# Side-chain swaps in a minibinder against a bacterial four-helix bundle protein

The target is a four-helix bundle protein from bacteria. Its binding site is mostly helical, with one short loop, and mixes nonpolar side chains with many charged ones.

Target sequence: MSNNQNNKKYDLEDRTLEFGKKIIHLAKDLPKNTINFNLCDQVIRSGTSMGANYREANETETKKDFSFRIRICRKEGKETIYWLQLIEEANPELKNKITPLLQETTELVKIFAAILEKSR

Starting binder, 90 residues: ESEEEREERISLQGLDFREFRRTVRRLMERLRELLAQGGVSEADRREIMAEFEEAKAEYERNIKGLGGDDNPDEKDAEDLIADFKEVFAQ

This is the structural model for those sequences.
């Protein structure tokens, strides 16, 4: 998956892509019912949006635009935590698959927060 | 340096490079416009070189301040500087 000329330059792009893939995989593993359908729709949107917005942040040329995009990344990560918690409530048998995603999302949110704090 | 600290540093170094690149590209565009109009005055050359050196010094300070033992943009920054010098020498 690390396949562009600057893969090592933007490791977080690869990390957020892999996270999005894991969200898709979880969504495919959910039992098909009305509750899970609605929860899948939500978590897929938020969980895949972090990487998309981070890639947009890496195209900005001002601190203002960069920070705006990073704040969106953090918001989408926090929202993803919320949906994952609801998915766990609805599907307790999948706790072992959900716990690592909750852990990774929390770490990603912390990284985005640190980037915002460290930006001038 | 942890993996997370590296990810943060590289993100911030990328922003610093893109800000530097934007400034240098603007200066080169200004040089090309002046050259097309018949040439670049001595006063304009001094002003443009001063702005370039200020941007370069700011970029170098920002990269140094972030630390780390790698800068993925180093080659591109060198190329950008060389491009500026080529246009400036016209």
């Amino acid at each position: 998956m690390s396949n562009n000329q600057n893969n090592k330059k933007y490791d977080l792009e690869d990390r957020t892509l892999e996270f999005g893939k894991k969200i898709i995989h979880l969504a495919k593993d959910l039992p098909k019912n009305t509750i899970n359908f609605n929860l899948c729709d939500q978590v897929i949107r938020s969980g895949t949006s972090m990487g998309a917005n981070y890639r947009e942040a890496n195209e900005t040329e001002t601190k203002k635009d960069f920070s705006f995009r990073i704040r969106i990344c953090r918001k989408e990560g926090k929202e993803t935590i919320y949906w994952l918690q609801l998915i766990e409530e609805a599907n307790p048998e999948l706790k072992n698959k959900i716990t690592p995603l909750l852990q990774e999302t929390t770490e990603l949110v912390k990284i985005f927060a640190a980037i915002l704090e460290k930006s001038r | 340096e942890s993996e997370e600290e590296r990810e943060e540093r590289i993100s911030l170094q990328g922003l610093d490079f893109r800000e530097f690149r934007r400034t240098v590209r603007r200066l080169m565009e200004r040089l090309r416009e002046l050259l097309a109009q018949g040439g670049v005055s001595e006063a304009d050359r001094r002003e443009i070189m001063a702005e370039f050196e200020e941007a370069k010094a700011e970029y170098e300070r920002n990269i140094k301040g972030l630390g780390g033992d790698d800068n993925p943009d180093e080659k591109d920054a060198e190329d950008l500087i060389a491009d500026f010098k080529e246009v400036f020498a016209q």

On the target, the site comprises a lysine-rich stretch from Gln5 to Arg15, a middle section from Tyr54 to Phe66 that includes the Thr60–Thr62 loop, and a helical segment from Ile111 to Ser119. The binder lays its first helix across all three, while the region leading into its third helix meets target Lys9.

The structures and changes in binding described here are all computed, and none is measured. Each variant is compared with the baseline, meaning the best design up to that point. Swaps are always in the binder.

1. With threonine in place of Leu12, the design is predicted to bind far more weakly. The leucine lies against target Lys118 and Ser119, whereas the variant cannot be placed reliably on the target. Threonine is shorter, more polar and less suited to a helix, and any of these could contribute. The starting design remains the baseline.

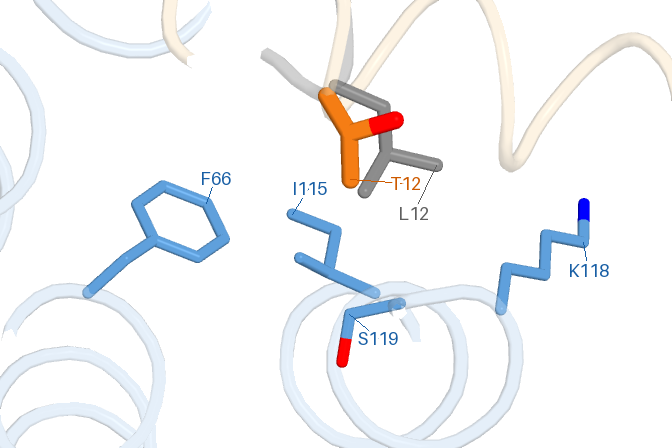
Threonine (orange) in place of Leu12 (gray), with the variant laid onto the earlier design's pose and target Phe66, Ile115, Lys118 and Ser119 in blue. Here and below, any dashes link polar atoms that lie close in one sampled model; the text goes by what most predictions agree on, which may be fewer bonds.

2. The variant with valine in place of Glu8 is predicted to bind more tightly and becomes the baseline. Glutamate sits against target Ala114 and Ile115 and forms a salt bridge with Lys118. Valine gives up the charge pair but touches all three residues. A compact hydrocarbon side chain probably suits this largely nonpolar patch better than a carboxylate, which is costly to shield from water.

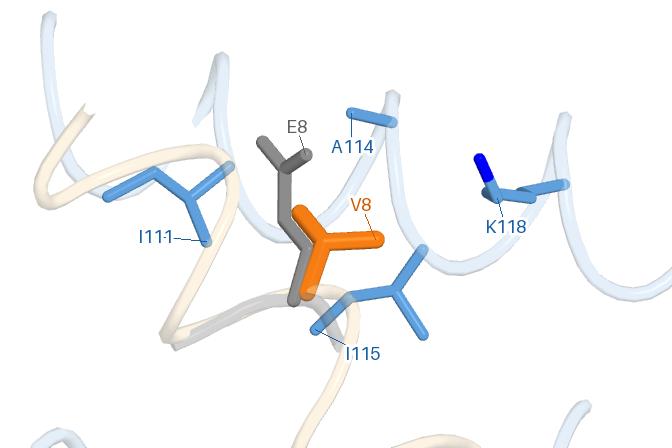
Valine in place of Glu8, with target Ile111, Ala114, Ile115 and Lys118.

3. Tyrosine in place of Ser11 gives a design predicted to bind far more weakly. The serine hydrogen-bonds to target Tyr54 and rests against Ile115, and with tyrosine no dependable arrangement of the complex emerges. The likely reading is that the helix approaches the target too closely here to admit a ring.

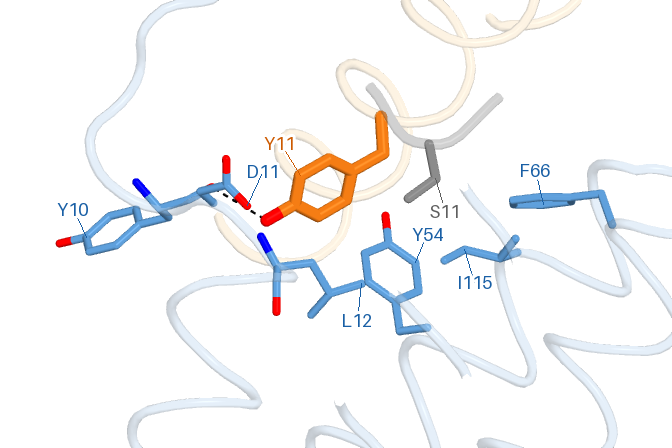
Tyrosine in place of Ser11, with target residues including Leu12, Tyr54, Phe66 and Ile115.

4. Lysine in place of Arg22 leaves predicted binding about the same. Both long, positive side chains lie against Glu61 in the target's loop, so this contact does not seem to need arginine's guanidinium group. The baseline keeps Arg22.

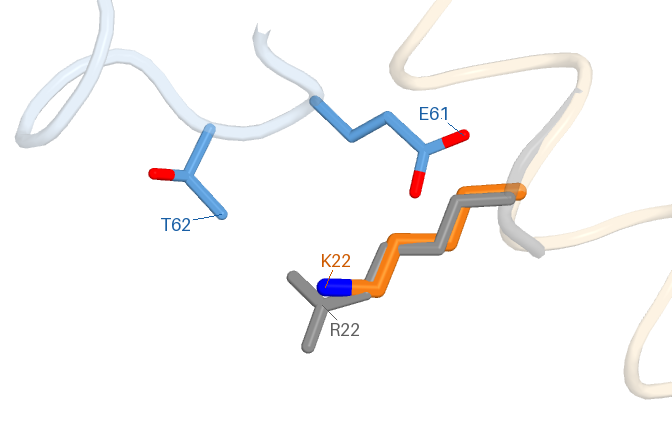
Lysine in place of Arg22, with target Glu61 and Thr62.

5. With phenylalanine in place of Ser11, the binder is predicted to bind far more weakly. As with tyrosine, its position on the target is uncertain. Phenylalanine cannot supply serine's hydrogen bond to target Tyr54, and it is much larger. The two aromatic swaps suggest a tight space, though they do not separate crowding from loss of that bond.

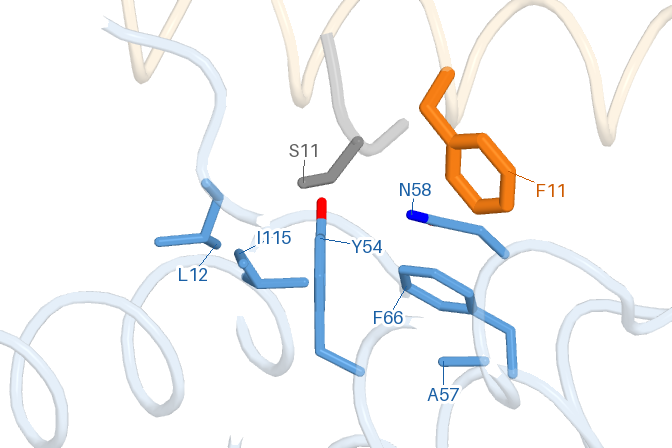
Phenylalanine in place of Ser11, with target residues including Tyr54, Ala57, Phe66 and Ile115.

6. This variant has tyrosine in place of both Asp16 and Asp73, and it is predicted to bind more tightly. Asp16 has no consistent partner, and its replacement only grazes target Lys118. In the third helix, Tyr73 lies against target Lys9, where aspartate makes a salt bridge. Elsewhere, binder Ile10 gains contact with target Lys8, binder Arg18 loses a hydrogen bond to target Tyr10, and binder Glu3 and Glu7 come near the similarly charged target Asp11. An aromatic ring along a lysine is a plausible benefit, but neither swap is tested alone, so neither can take the credit. Both enter the baseline.

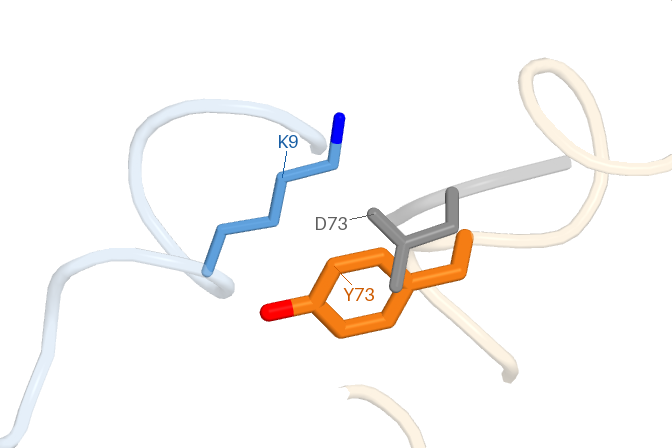
Tyrosine in place of Asp73, with target Lys9.

7. The design carrying glutamate in place of Leu12 is predicted to bind far more weakly. In this baseline, leucine touches target Phe66 as well as Lys118 and Ser119. Glutamate keeps the latter two and adds a hydrogen bond to Ser119, but it loses Phe66, and binder Leu66 loses contact with target Lys118. The new bond apparently cannot pay for putting a charge where a nonpolar group fits.

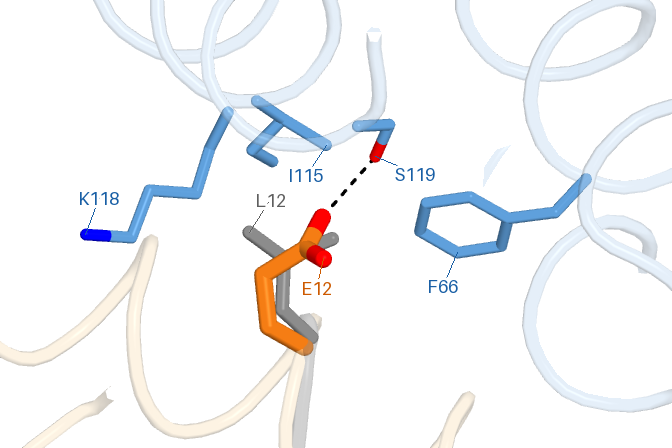
Glutamate in place of Leu12, with target Phe66, Ile115, Lys118 and Ser119.

8. With alanine in place of Arg22, predicted binding is essentially unchanged. Even alanine touches target Glu61, although the salt bridge from binder Arg21 to that glutamate disappears. Taken with the lysine variant, this suggests that position 22 needs neither length nor charge. The swap is not kept.

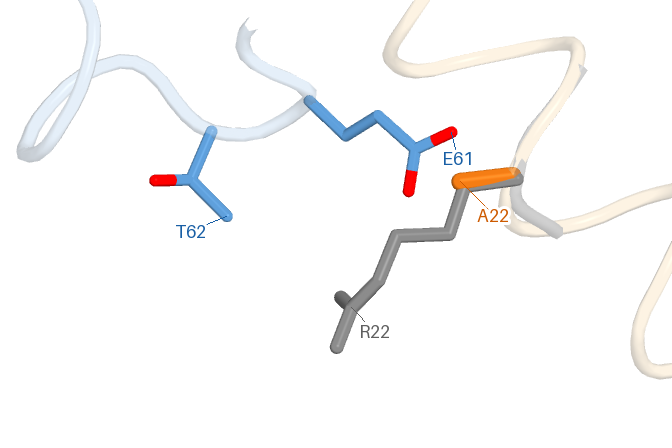
Alanine in place of Arg22, with target Glu61 and Thr62.

9. Lysine in place of Arg18, together with tyrosine in place of Arg21, yields a variant predicted to bind far more weakly. Arg18 hydrogen-bonds to the target backbone at Ala57, Asn58 and Thr60 and nestles against Asn58, Glu59 and Glu61, while Arg21 pairs with Glu61. The replacements make only glancing contacts. Binder Val8 also loses target Lys118, and binder Leu12 loses target Phe66, suggesting a disturbance that spreads along the helix. This variant alone cannot divide the cost between the swaps, and both are dropped.

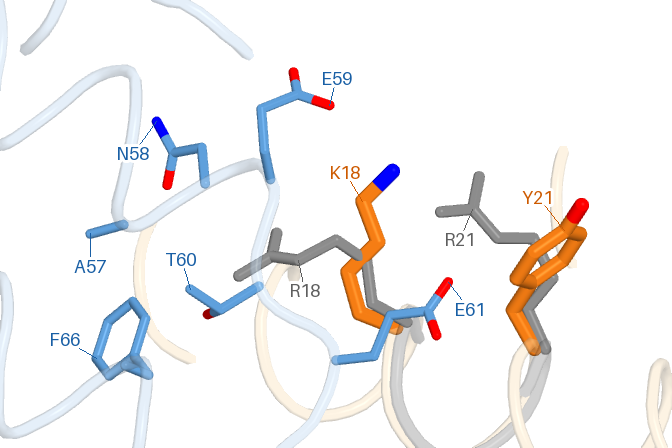
Lysine in place of Arg18 and tyrosine in place of Arg21, with target Ala57 through Glu61 and Phe66.

10. The variant with tryptophan in place of Asp70 is predicted to bind about as tightly as the baseline. This loop aspartate forms a salt bridge with target Lys8, which tryptophan merely brushes, and binder Pro72 loses its contact with the same lysine. The charge pair seems to contribute little, as is common for those exposed to water. Asp70 stays.

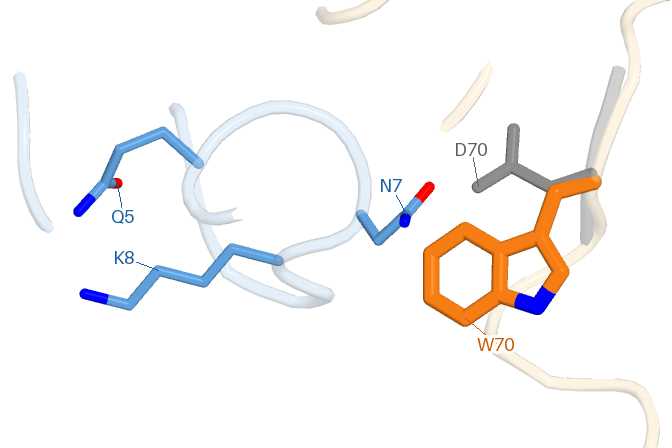
Tryptophan in place of Asp70, with target Gln5, Asn7 and Lys8.

11. With lysine in place of Arg18 as the only swap, the design is predicted to bind more weakly. Lysine keeps the hydrogen bond to the backbone of target Asn58 but loses those to Ala57 and Thr60, along with the Glu59 contact. Since charge is preserved, the difference probably lies in arginine's broad guanidinium group, which can span several backbone carbonyls. The loss is smaller than in variant 9, implying that Tyr21 adds to the damage there, at least alongside Lys18.

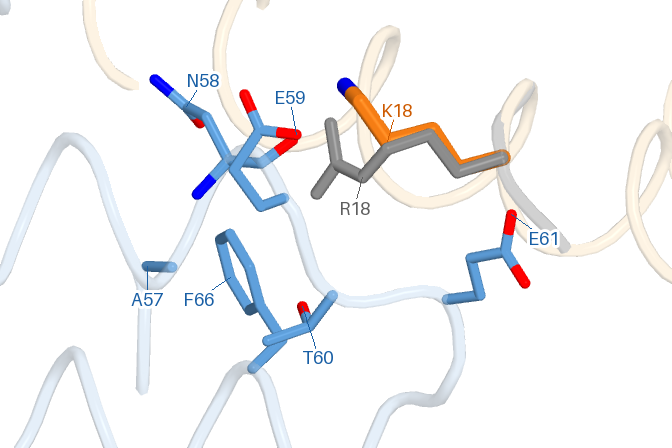
Lysine in place of Arg18, with target Ala57 through Glu61 and Phe66.

12. Glutamate in place of Asp76 makes no appreciable difference to predicted binding. Either acid reaches from the third helix to form a salt bridge with target Lys9, whose flexibility presumably absorbs the extra length. Binder Pro72 loses contact with target Lys8 at no evident cost. The baseline is unchanged.

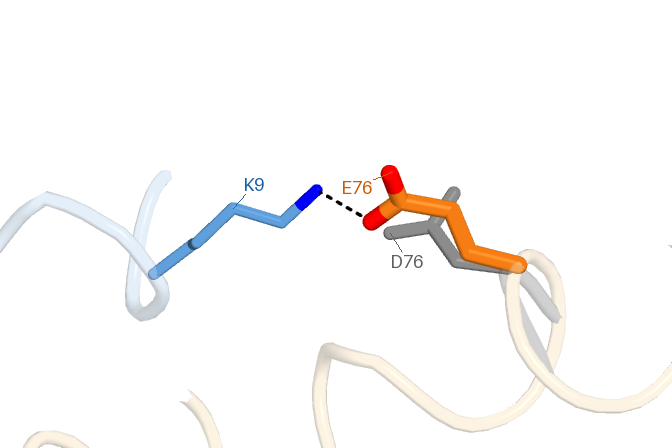
Glutamate in place of Asp76, with target Lys9.

13. A binder with tyrosine in place of Ile10 is predicted to bind about as well as the baseline. Isoleucine touches target Lys8 and Lys9, while tyrosine touches only Lys8, and binder Asp70 and Pro72 both let go of that residue. Unlike neighbouring position 11, this one accommodates a ring, but without a clear gain, and Ile10 is retained.

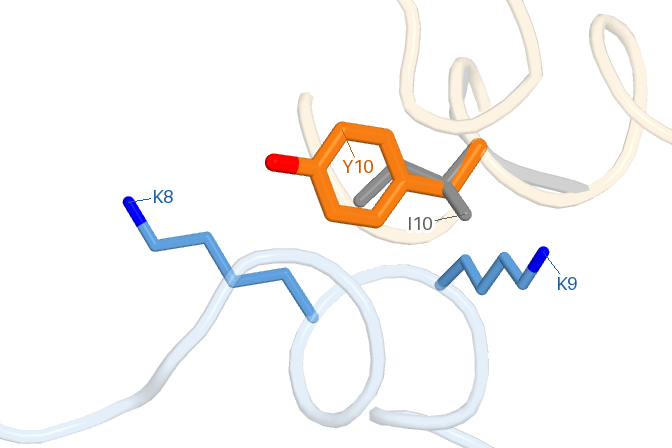
Tyrosine in place of Ile10, with target Lys8 and Lys9.

14. Glutamine in place of Leu12 produces a design predicted to bind more weakly. Glutamine touches target Lys118 and hydrogen-bonds to Ser119 but misses Phe66. Binder Leu66 again loses target Lys118, while binder Arg6 gains contact with target Lys8. The neutral amide costs less than glutamate, yet all three polar replacements fall short, which points to a need for leucine's nonpolar bulk.

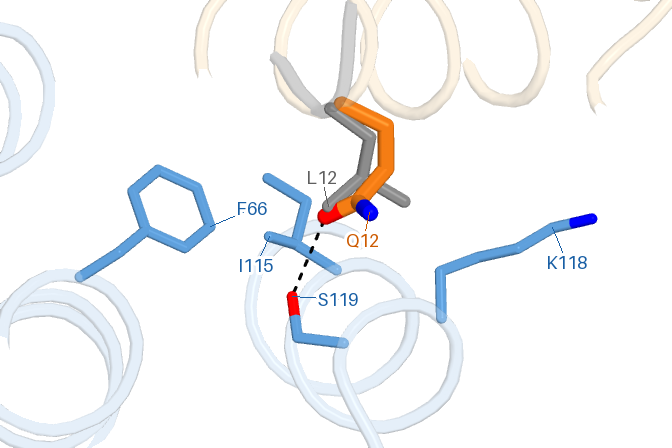
Glutamine in place of Leu12, with target Phe66, Ile115, Lys118 and Ser119.

15. With isoleucine in place of Arg6, predicted binding holds about level. A salt bridge to target Asp11 gives way to nonpolar contact with target Tyr10, and binder Asp70 and Pro72 lose their contacts with target Lys8. These changes may offset one another, or each may matter little. Arg6 remains.

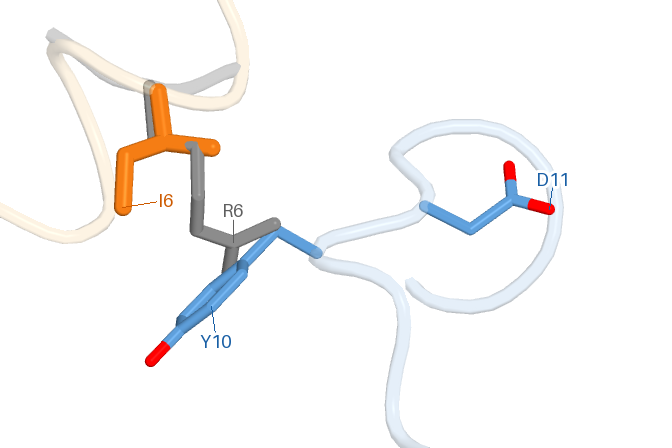
Isoleucine in place of Arg6, with target Tyr10 and Asp11.

16. The variant with leucine in place of Glu7 is predicted to bind more tightly and becomes the baseline. Glutamate forms a salt bridge with target Arg15 and touches Ile111, but it also sits close to the negative charge of target Asp11. Leucine instead settles against the target's Asp11 and Leu12. Relief of repulsion and new nonpolar contact probably outweigh the lost salt bridge. Binder Arg18 also stops touching target Glu59 but keeps its hydrogen bonds.

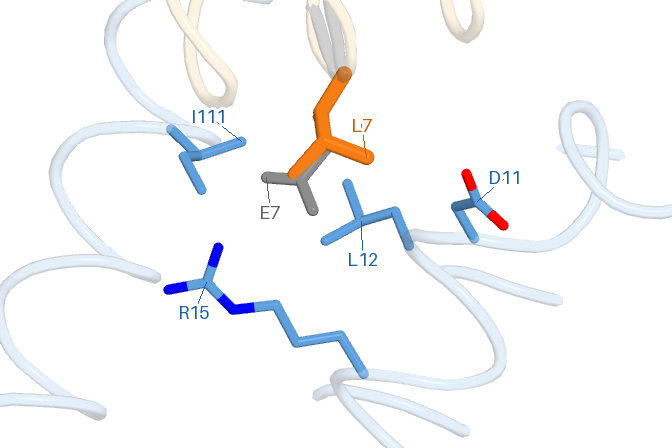
Leucine in place of Glu7, with target Asp11, Leu12, Arg15 and Ile111.

17. This variant has tyrosine in place of both Glu19 and Pro72, and it is predicted to bind more weakly. Glu19 hydrogen-bonds to the backbone of target Lys63, whereas Tyr19 only skims target Glu61. In the binder's loop, Tyr72 keeps proline's contact with target Gln5 but exchanges Lys9 for Lys8. Binder Arg18 regains target Glu59, while binder Ile10 loses target Lys8, and the salt bridges from binder Arg21 and Asp70 disappear. Either swap could be responsible, and neither is carried forward.

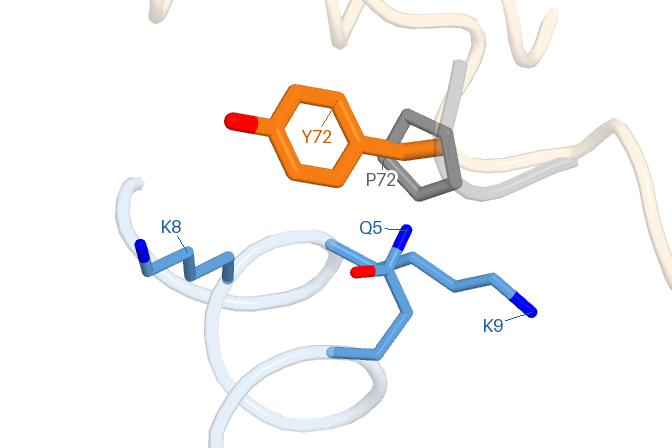
Tyrosine in place of Pro72, with target Gln5, Lys8 and Lys9.

18. Alanine in place of Glu4 leaves predicted binding much as it is. In this baseline the glutamate simply rests on target Ile111, and alanine does the same, so the carboxylate appears dispensable. The baseline keeps Glu4.

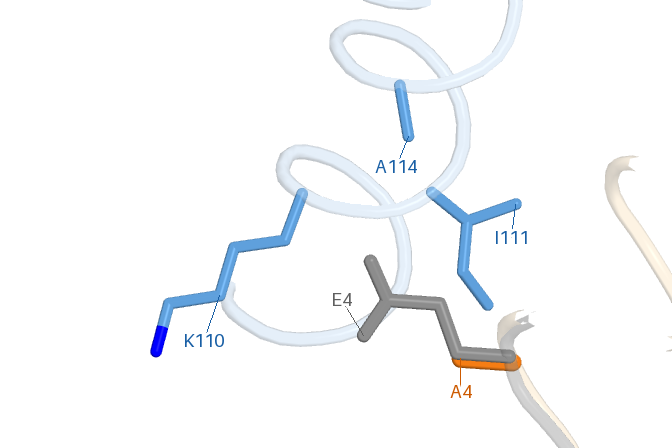
Alanine in place of Glu4, with target Lys110, Ile111 and Ala114.

19. With isoleucine in place of Glu19, the design is predicted to bind about as tightly as the baseline. Isoleucine trades the hydrogen bond to the backbone of target Lys63 for contact with Thr62, and binder Arg18 and Arg21 lose their contacts with target Glu61. That hydrogen bond therefore seems replaceable, and its loss alone is unlikely to explain variant 17. The swap is not kept.

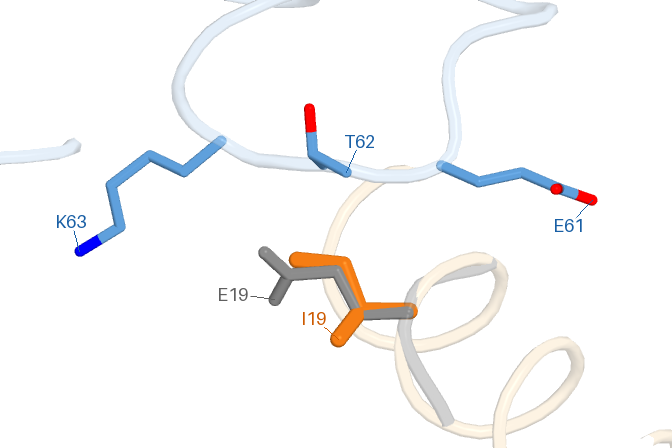
Isoleucine in place of Glu19, with target Glu61, Thr62 and Lys63.

The best design overall is variant 16, with leucine in place of Glu7, valine in place of Glu8, and tyrosine in place of both Asp16 and Asp73. It is predicted to bind far more tightly than the starting design, and its interface is modelled with confidence.

Final binder sequence: ESEEERLVRISLQGLYFREFRRTVRRLMERLRELLAQGGVSEADRREIMAEFEEAKAEYERNIKGLGGDDNPYEKDAEDLIADFKEVFAQ

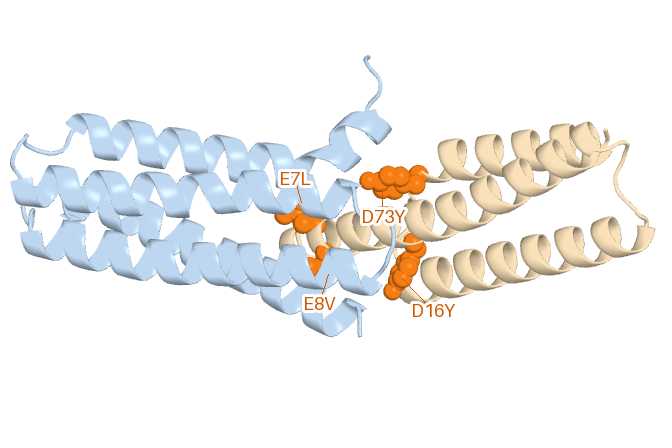
The whole final complex, with the target in pale blue, the binder in pale orange and the side chains that differ from the start as orange spheres.

Against this target, the predictions favor an interface carried by the binder's first helix. They favor nonpolar side chains at three positions: leucine at 7 against target Asp11 and Leu12, valine at 8 against target Ala114 and Ile115, and leucine at 12 against target Phe66, Lys118 and Ser119. They also favor two specific polar residues, a small serine at 11 that bonds to target Tyr54 and an arginine at 18 that grips the target backbone at Ala57, Asn58 and Thr60. Tyrosines at binder positions 16 and 73 are favored as a pair, while positions 4, 6, 10, 19, 22, 70 and 76 tolerate the single swaps tried.

The predictions argue against aromatic rings at binder position 11, polar or charged residues at 12, lysine at 18 (especially with tyrosine at 21), and tyrosines at 19 and 72 together. They also disfavor glutamate at 7 and 8, where a well-placed nonpolar side chain is predicted to do more for binding than the salt bridge it replaces.